Engineer: The binder covers a patch of helix, strands and loops on a DUF3168 domain-containing protein from Phyllobacteriaceae.

The target sequence is MSALPIVEAILTADAGVTAIAGTRIFYSVAPQGAPRPYIVIIGTVERDEILLAGQAQYPEGLVNVACHADDFPTVEKLGNAVIAALQDAAGIYRGKAATLSREDVDGFDFLPADKVHRRVLGFAVRYR

The starting minibinder is SAVEEMKEWLRENVPDESKLYLYLTMLEYYYEEAGGKKSPEEIAEKMARRLSFNDPEAYRRWRRSRGQ

Structure prediction before any mutation:
């Protein structure tokens, strides 16, 4: 899925995100015992869209970005950095022209077995 | 205060222990973040906006309890 590498490329290049999470950005699942904070990128849907003008189809991927941290202030700040990096991103990433927008997904939870705070953010990635 | 009322409501109305822990933690953080510069009503409203995204059903129940 091309949407996930695009999101990863933007996040790993962002100074705000890397200041908190370093290079700990994983697809689908984090390694057992991964140091916190870290990010997991999860793809949910890939859809083709036809532009109103009918000139091209632009694939769209819906991506959830799951931030993890030991405490609530850190997971909130990491999520804010992710929003700042992604919500209006546009450019060439991984050889593809892409534009990103924020979806109406922004939820916190606490995973008691791991004692970790999590914040999940949703984004749409249109690319070609 | 509006913050103490919301804490009491959460304790009485959020049965899931992990969610209750999370919501009380969030509200306490927003209270501390305000540093005495926001009214209890403003802090509770910030928490309510967070609930509307995080737990829409709990948010609707909170609004109903406030006479909506």
């Amino acid at each position: 899925m091309s949407a996930l590498p695009i999101v990863e490329a933007i996040l790993t290049a962002d100074a705000g995100v890397t200041a908190i999470a370093g290079t700990r950005i994983f697809y689908s699942v984090a390694p057992q015992g991964a140091p916190r904070p870290y990010i997991v990128i999860i793809g949910t849907v890939e859809r083709d869209e036809i532009l109103l003008a009918g000139q091209a189809q632009y694939p769209e991927g819906l991506v959830n970005v799951a931030c993890h941290a030991d405490d609530f202030p850190t997971v909130e700040k990491l999520g804010n950095a992710v929003i700042a990096a992604l919500q209006d991103a546009a450019g060439i990433y991984r050889g593809k022209a892409a534009t990103l927008s924020r979806e109406d997904v922004d939820g916190f939870d606490f995973l008691p077995a791991d004692k970790v705070h999590r914040r999940v953010l949703g984004f749409a990635v249109r690319y070609r | 205060s509006a913050v103490e009322e919301m804490k009491e409501w959460l304790r009485e109305n959020v049965p899931d222990e992990s969610k209750l822990y999370l919501y009380l933690t969030m509200l306490e953080y927003y209270y501390e973040e305000a540093g005495g510069k926001k009214s209890p009503e403003e802090i509770a409203e910030k928490m309510a906006r967070r609930l509307s995204f995080n737990d829409p059903e709990a948010y609707r129940r909170w609004r109903r309890s406030r006479g909506q």

What does that patch offer?

Analyst: It mixes the target's nonpolar F72, P73, F108, F110 and P112 with acidic E76, D104, D106 and D109, and the binder meets it with helices 2 and 3. All structures and binding effects here are computed rather than measured.

Engineer: With the starting design as the template, take Y29W with N54L. Binder Y29 rests on target F72 and P73, while N54 lies against G107 and F108, hydrogen bonding to the F108 backbone.

Analyst: The pair is predicted to weaken binding. W29 keeps the packing and adds a hydrogen bond to E76, but leucine has no polar group for the F108 backbone. Binder R50 also loses its bond to the D106 backbone and gains a salt bridge with E76. The lost backbone bonds may outweigh the gains.

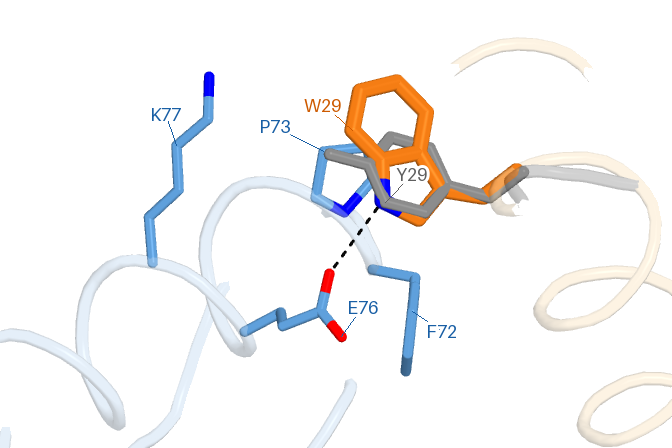
Y29W beside target F72, P73, E76 and K77, with the old side chain gray, the new one orange and target residues blue. Throughout, dashed lines are the polar contacts of just the one model drawn; a bond that most other predictions lack is treated as absent in the text.

Engineer: What about F53K? That phenylalanine in helix 3 only grazes target D104 and D106.

Analyst: It is predicted to improve binding, so this variant becomes the template. K53 forms a salt bridge with D104, and a positive charge probably suits this acidic spot better than a ring.

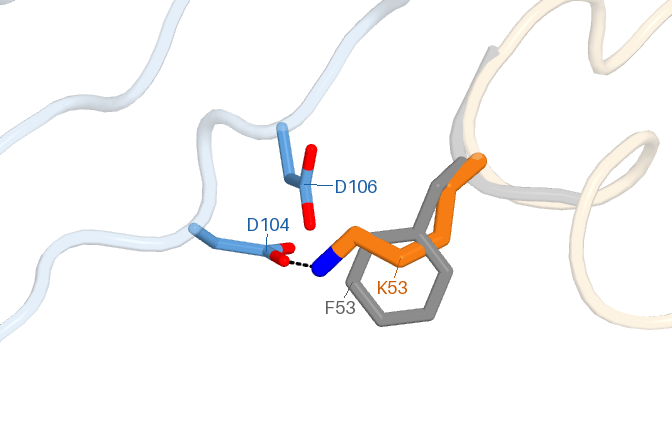
F53K with target D104 and D106.

Engineer: And M26Y with Y29Q? Both original residues sit in helix 2 against target F72, with Y29 also covering P73.

Analyst: Together they are expected to hurt badly, and no reliable binding pose emerges. Tyrosine may crowd position 26, or glutamine may give up needed aromatic packing.

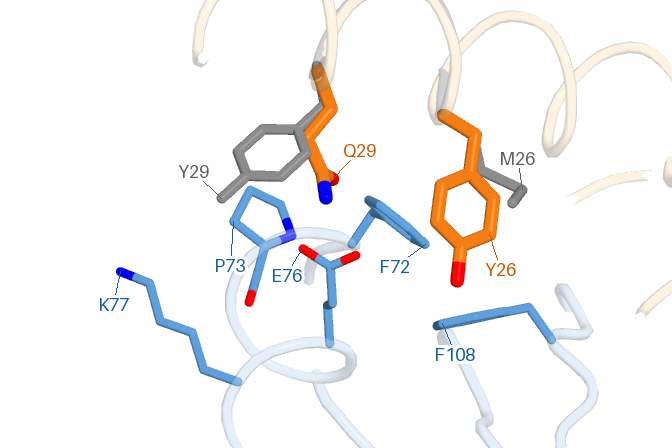
M26Y and Y29Q overlaid on the template's pose, near target F72, P73, E76 and F108.

Engineer: Suppose Y21F accompanies N54L. Y21 leans on target F110, and N54 bonds to the F108 backbone.

Analyst: Predicted binding is far weaker, with the binder's placement uncertain. Each replacement removes a polar group. I suspect the loss of the N54 amide, but Y21F could contribute.

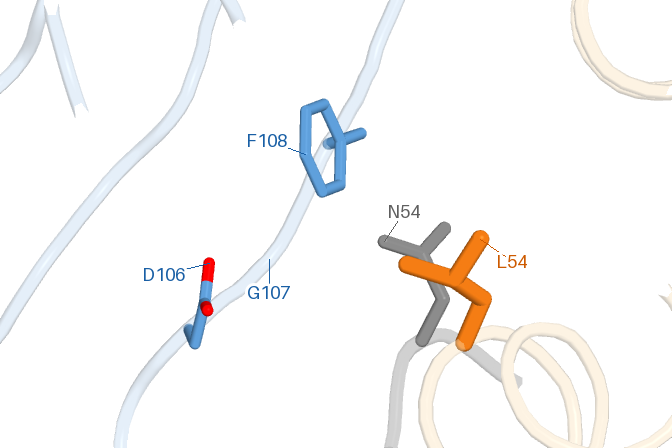
N54L with target D106, G107 and F108.

Engineer: How about S18A and M26K? S18 touches the target's loop at P112, and M26 meets F72.

Analyst: This variant is predicted to be strongly deleterious, and it has no dependable pose. A charge against the F72 ring could be costly, though the alanine may share the blame.

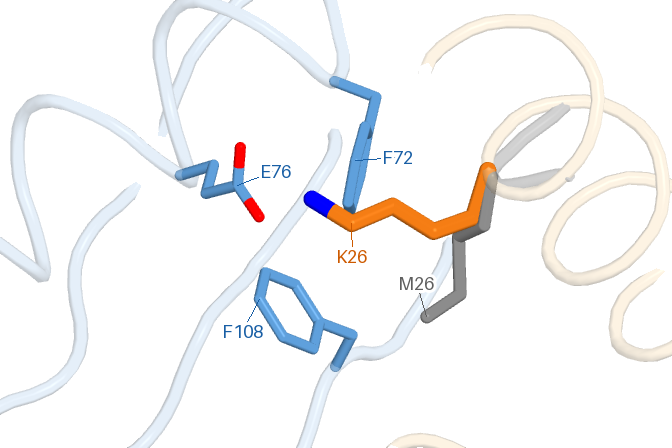
M26K overlaid on the template's pose, near target F72, E76 and F108.

Engineer: M26L and N54I put branched hydrocarbons where the binder touches F72 and the F108 backbone. What happens?

Analyst: They are predicted to impair binding severely, again without a trustworthy pose. Isoleucine cannot supply the hydrogen bond, and leucine may fit less well than flexible methionine.

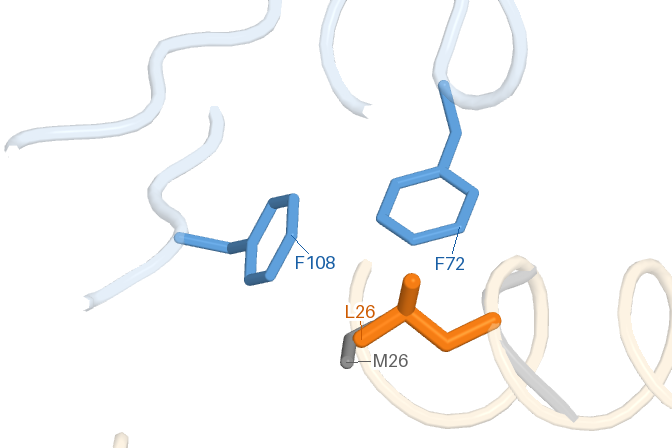
M26L overlaid on the template's pose, near target F72 and F108.

Engineer: Consider R50D. Binder R50 forms a salt bridge with target D106 and lies on F108, close to the like-charged R119.

Analyst: Expect it to hurt a great deal. D50 hardly reaches F108, although binder M26 now contacts that ring. The salt bridge is gone and an acid sits near D106, which likely outweighs any relief beside R119.

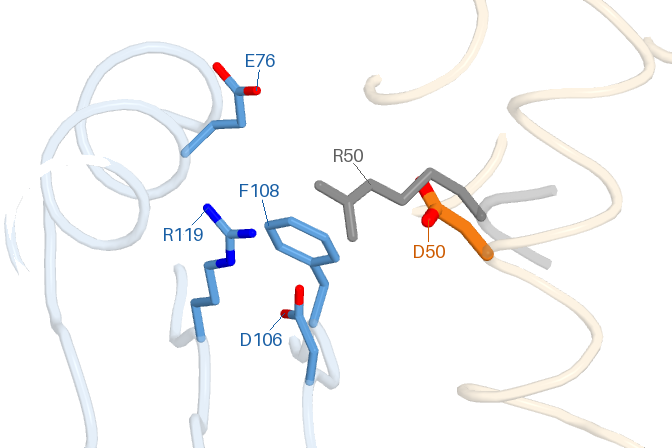
R50D with target E76, D106, F108 and R119.

Engineer: What if Y29W is paired with M47F? Y29 covers F72 and P73, while M47 in helix 3 has no consistent target contact.

Analyst: This combination is predicted to strengthen binding, and the template takes both replacements. W29 preserves the packing and hydrogen bonds to E76, plausibly through its ring NH. F47 makes no lasting contact, but it could influence the binder's fold, so neither earns sole credit.

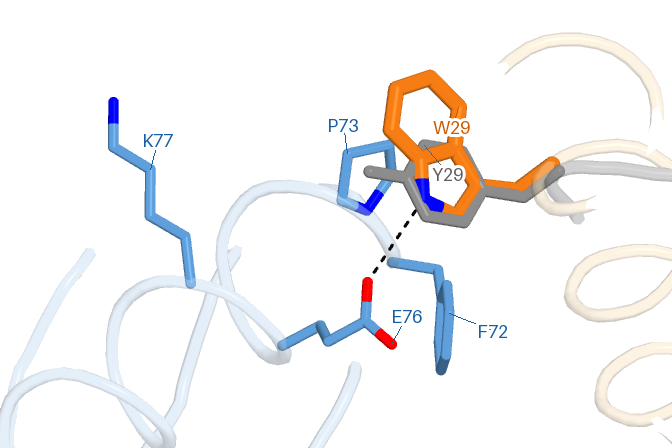
Y29W with target F72, P73, E76 and K77.

Engineer: Now T25W with K53N. T25 just brushes target F72 and H117, while K53 pairs with D104 and rests on D106.

Analyst: Binding is predicted to weaken sharply, and the pose is unresolved. Asparagine removes the charge, and tryptophan may be too bulky for position 25. Either could be responsible.

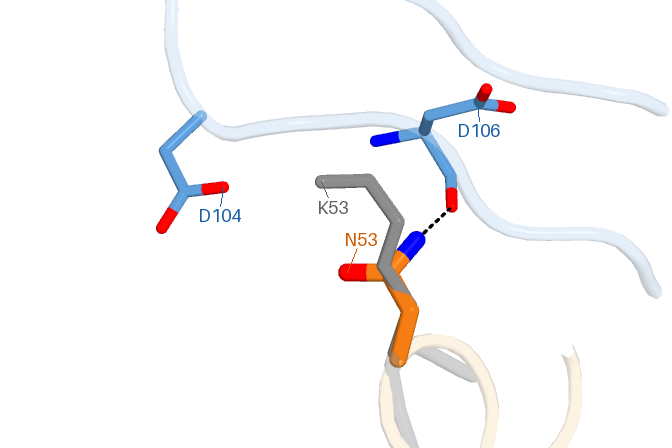
K53N with target D104 and D106.

Engineer: What does S18A do alone, where the serine meets P112?

Analyst: It is predicted to be highly deleterious. A18 still touches P112, while binder K53 loses its packing on D106. Those small differences do not explain so large an effect.

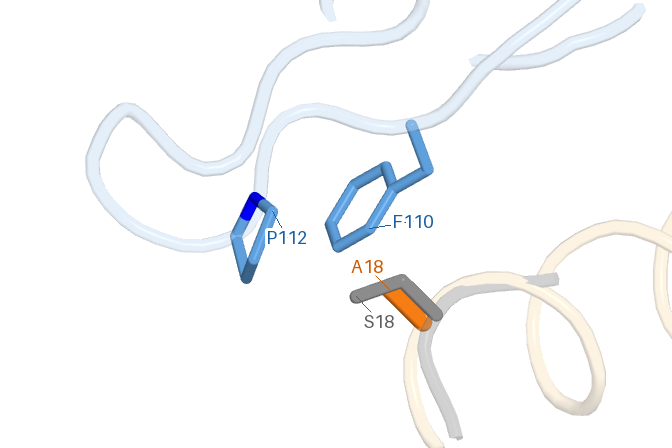
S18A with target F110 and P112.

Engineer: And R50Y? In this template, R50 engages both the side chain and backbone of D106, and lies on F108.

Analyst: The replacement is predicted to impair binding greatly. Y50 packs against F108 and bonds to its backbone, and M26 reaches that ring too. However, N54 loses its own bond there, and both positions 50 and 53 give up contacts with D106. Covering F108 apparently cannot substitute for arginine's hold on that acid.

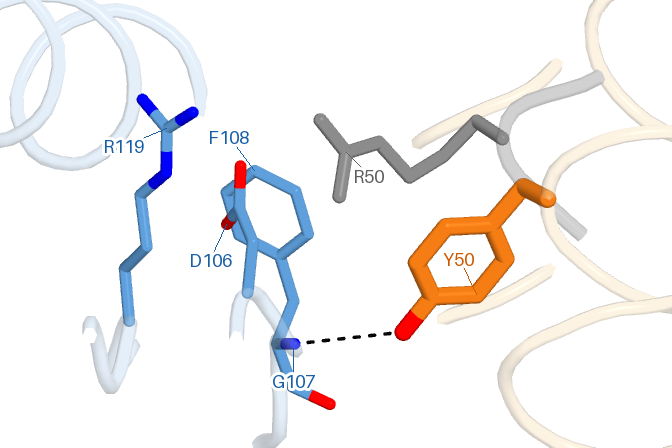
R50Y with target D106, G107, F108 and R119.

Engineer: Take L22E with R50S. L22 sits against target F108 and D109, and R50 holds D106.

Analyst: These are expected to hurt considerably, and no convincing pose appears. Glutamate brings a negative charge toward D109, and serine cannot form the salt bridge, so both are plausible culprits.

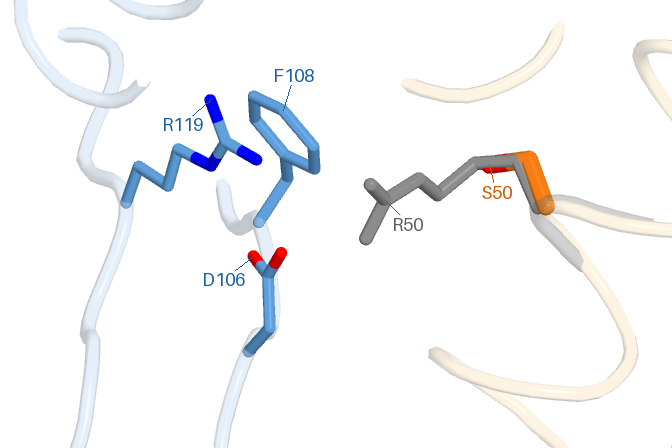
R50S overlaid on the template's pose, near target D106, F108 and R119.

Engineer: How does S18A fare with E32K? S18 touches P112, and binder E32 has no regular partner on the target.

Analyst: The pair is predicted to be beneficial and joins the template. A18 stays on P112, and K32 has no stable contact. Since S18A alone is strongly unfavorable in the same template, E32K appears to make the difference. A more positive binder may suit this acidic patch, but direct contacts offer no explanation.

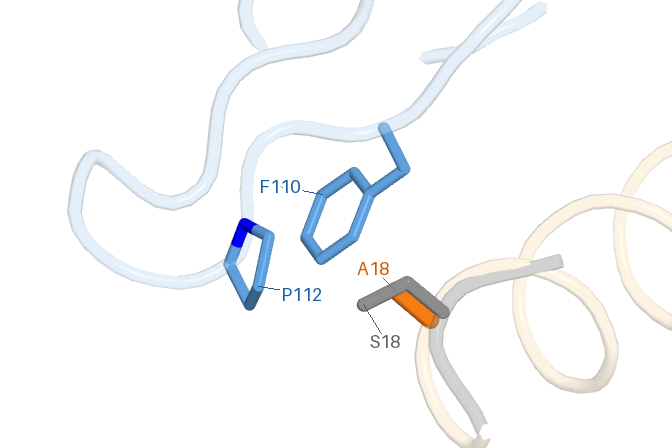
S18A with target F110 and P112.

Engineer: What about A18D, replacing the alanine that rests on P112?

Analyst: That is predicted to weaken binding. D18 keeps the contact, so the cost may come from placing a charge beside a nonpolar proline.

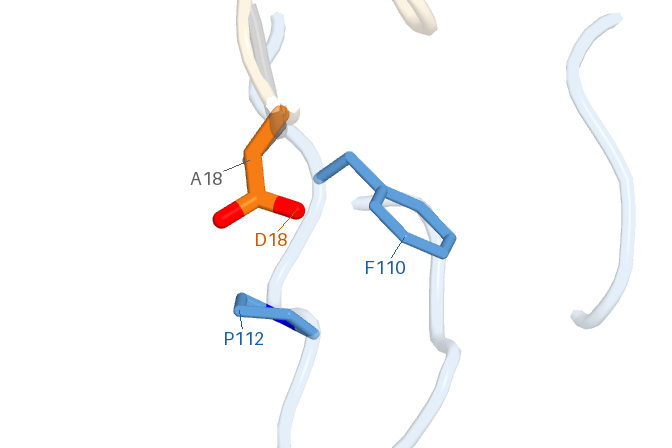
A18D with target F110 and P112.

Engineer: Consider L22F with N54W. Both original residues touch target F108, with L22 also on D109 and N54 bonded to the backbone.

Analyst: They are predicted to impair binding heavily, leaving the pose in doubt. The larger rings may overcrowd F108, and the asparagine amide is lost.

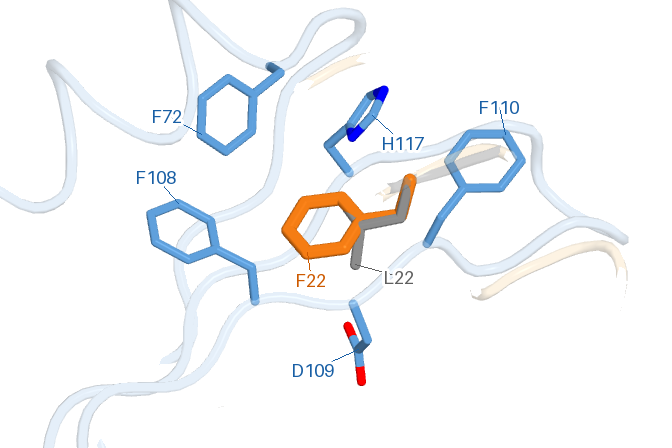
L22F overlaid on the template's pose, near target F72, F108, D109, F110 and H117.

Engineer: And N54F alone, replacing the amide that bonds to the F108 backbone?

Analyst: It is predicted to be very deleterious. F54 packs on G107 and F108 without that bond, and R50 releases the D106 backbone. New contacts from M26 to F108, and from Y30 and R50 to E76, apparently fail to compensate. As with N54L, this suggests that polar bonds to the strand matter more than extra packing.

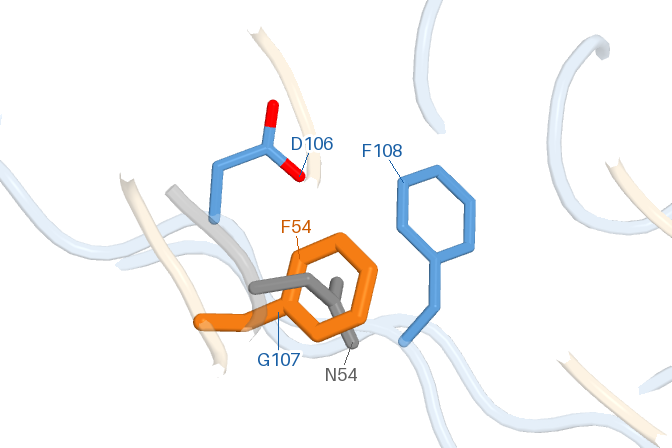
N54F with target D106, G107 and F108.

Engineer: Which design comes out best overall?

Analyst: The template carrying S18A, Y29W, E32K, M47F and F53K. It has a confidently modelled interface and is predicted to bind far better than the starting design.

Its sequence is SAVEEMKEWLRENVPDEAKLYLYLTMLEWYYKEAGGKKSPEEIAEKFARRLSKNDPEAYRRWRRSRGQ

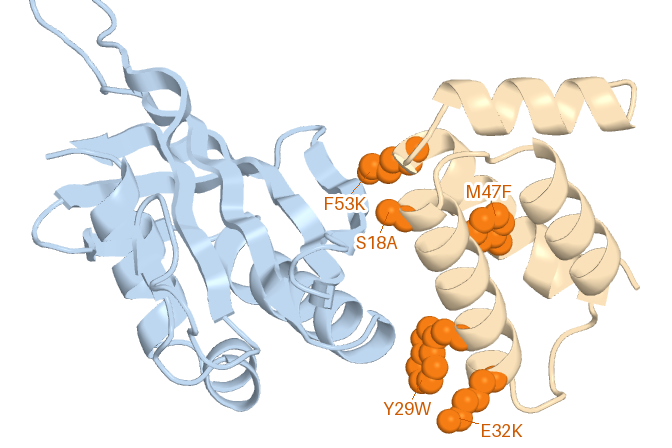
The final complex, with the target pale blue, the binder pale orange and side chains that differ from the start as orange spheres.

Engineer: So what does this target want from a binder?

Analyst: Along the target's strand, the predictions favor binder R50 for its hold on D106 and N54 for its bond to the F108 backbone. They also favor lysine at 53, although in the final model it rests on D106 near the like-charged R102, without the D104 salt bridge.

Helix 2 supplies the nonpolar cover: Y21 on F110, L22 on F108, M26 and Y30 on F72, and W29 on F72 and P73, with a hydrogen bond to E76. Preferences here are less certain, since these residues change only in pairs or, for Y30, not at all. Position 18 seems to suit a small, uncharged residue, with alanine favored only alongside K32.

The predictions argue against acids at 18 or 50, giving up the arginine at 50, and trading the amide at 54 for a hydrophobic side chain.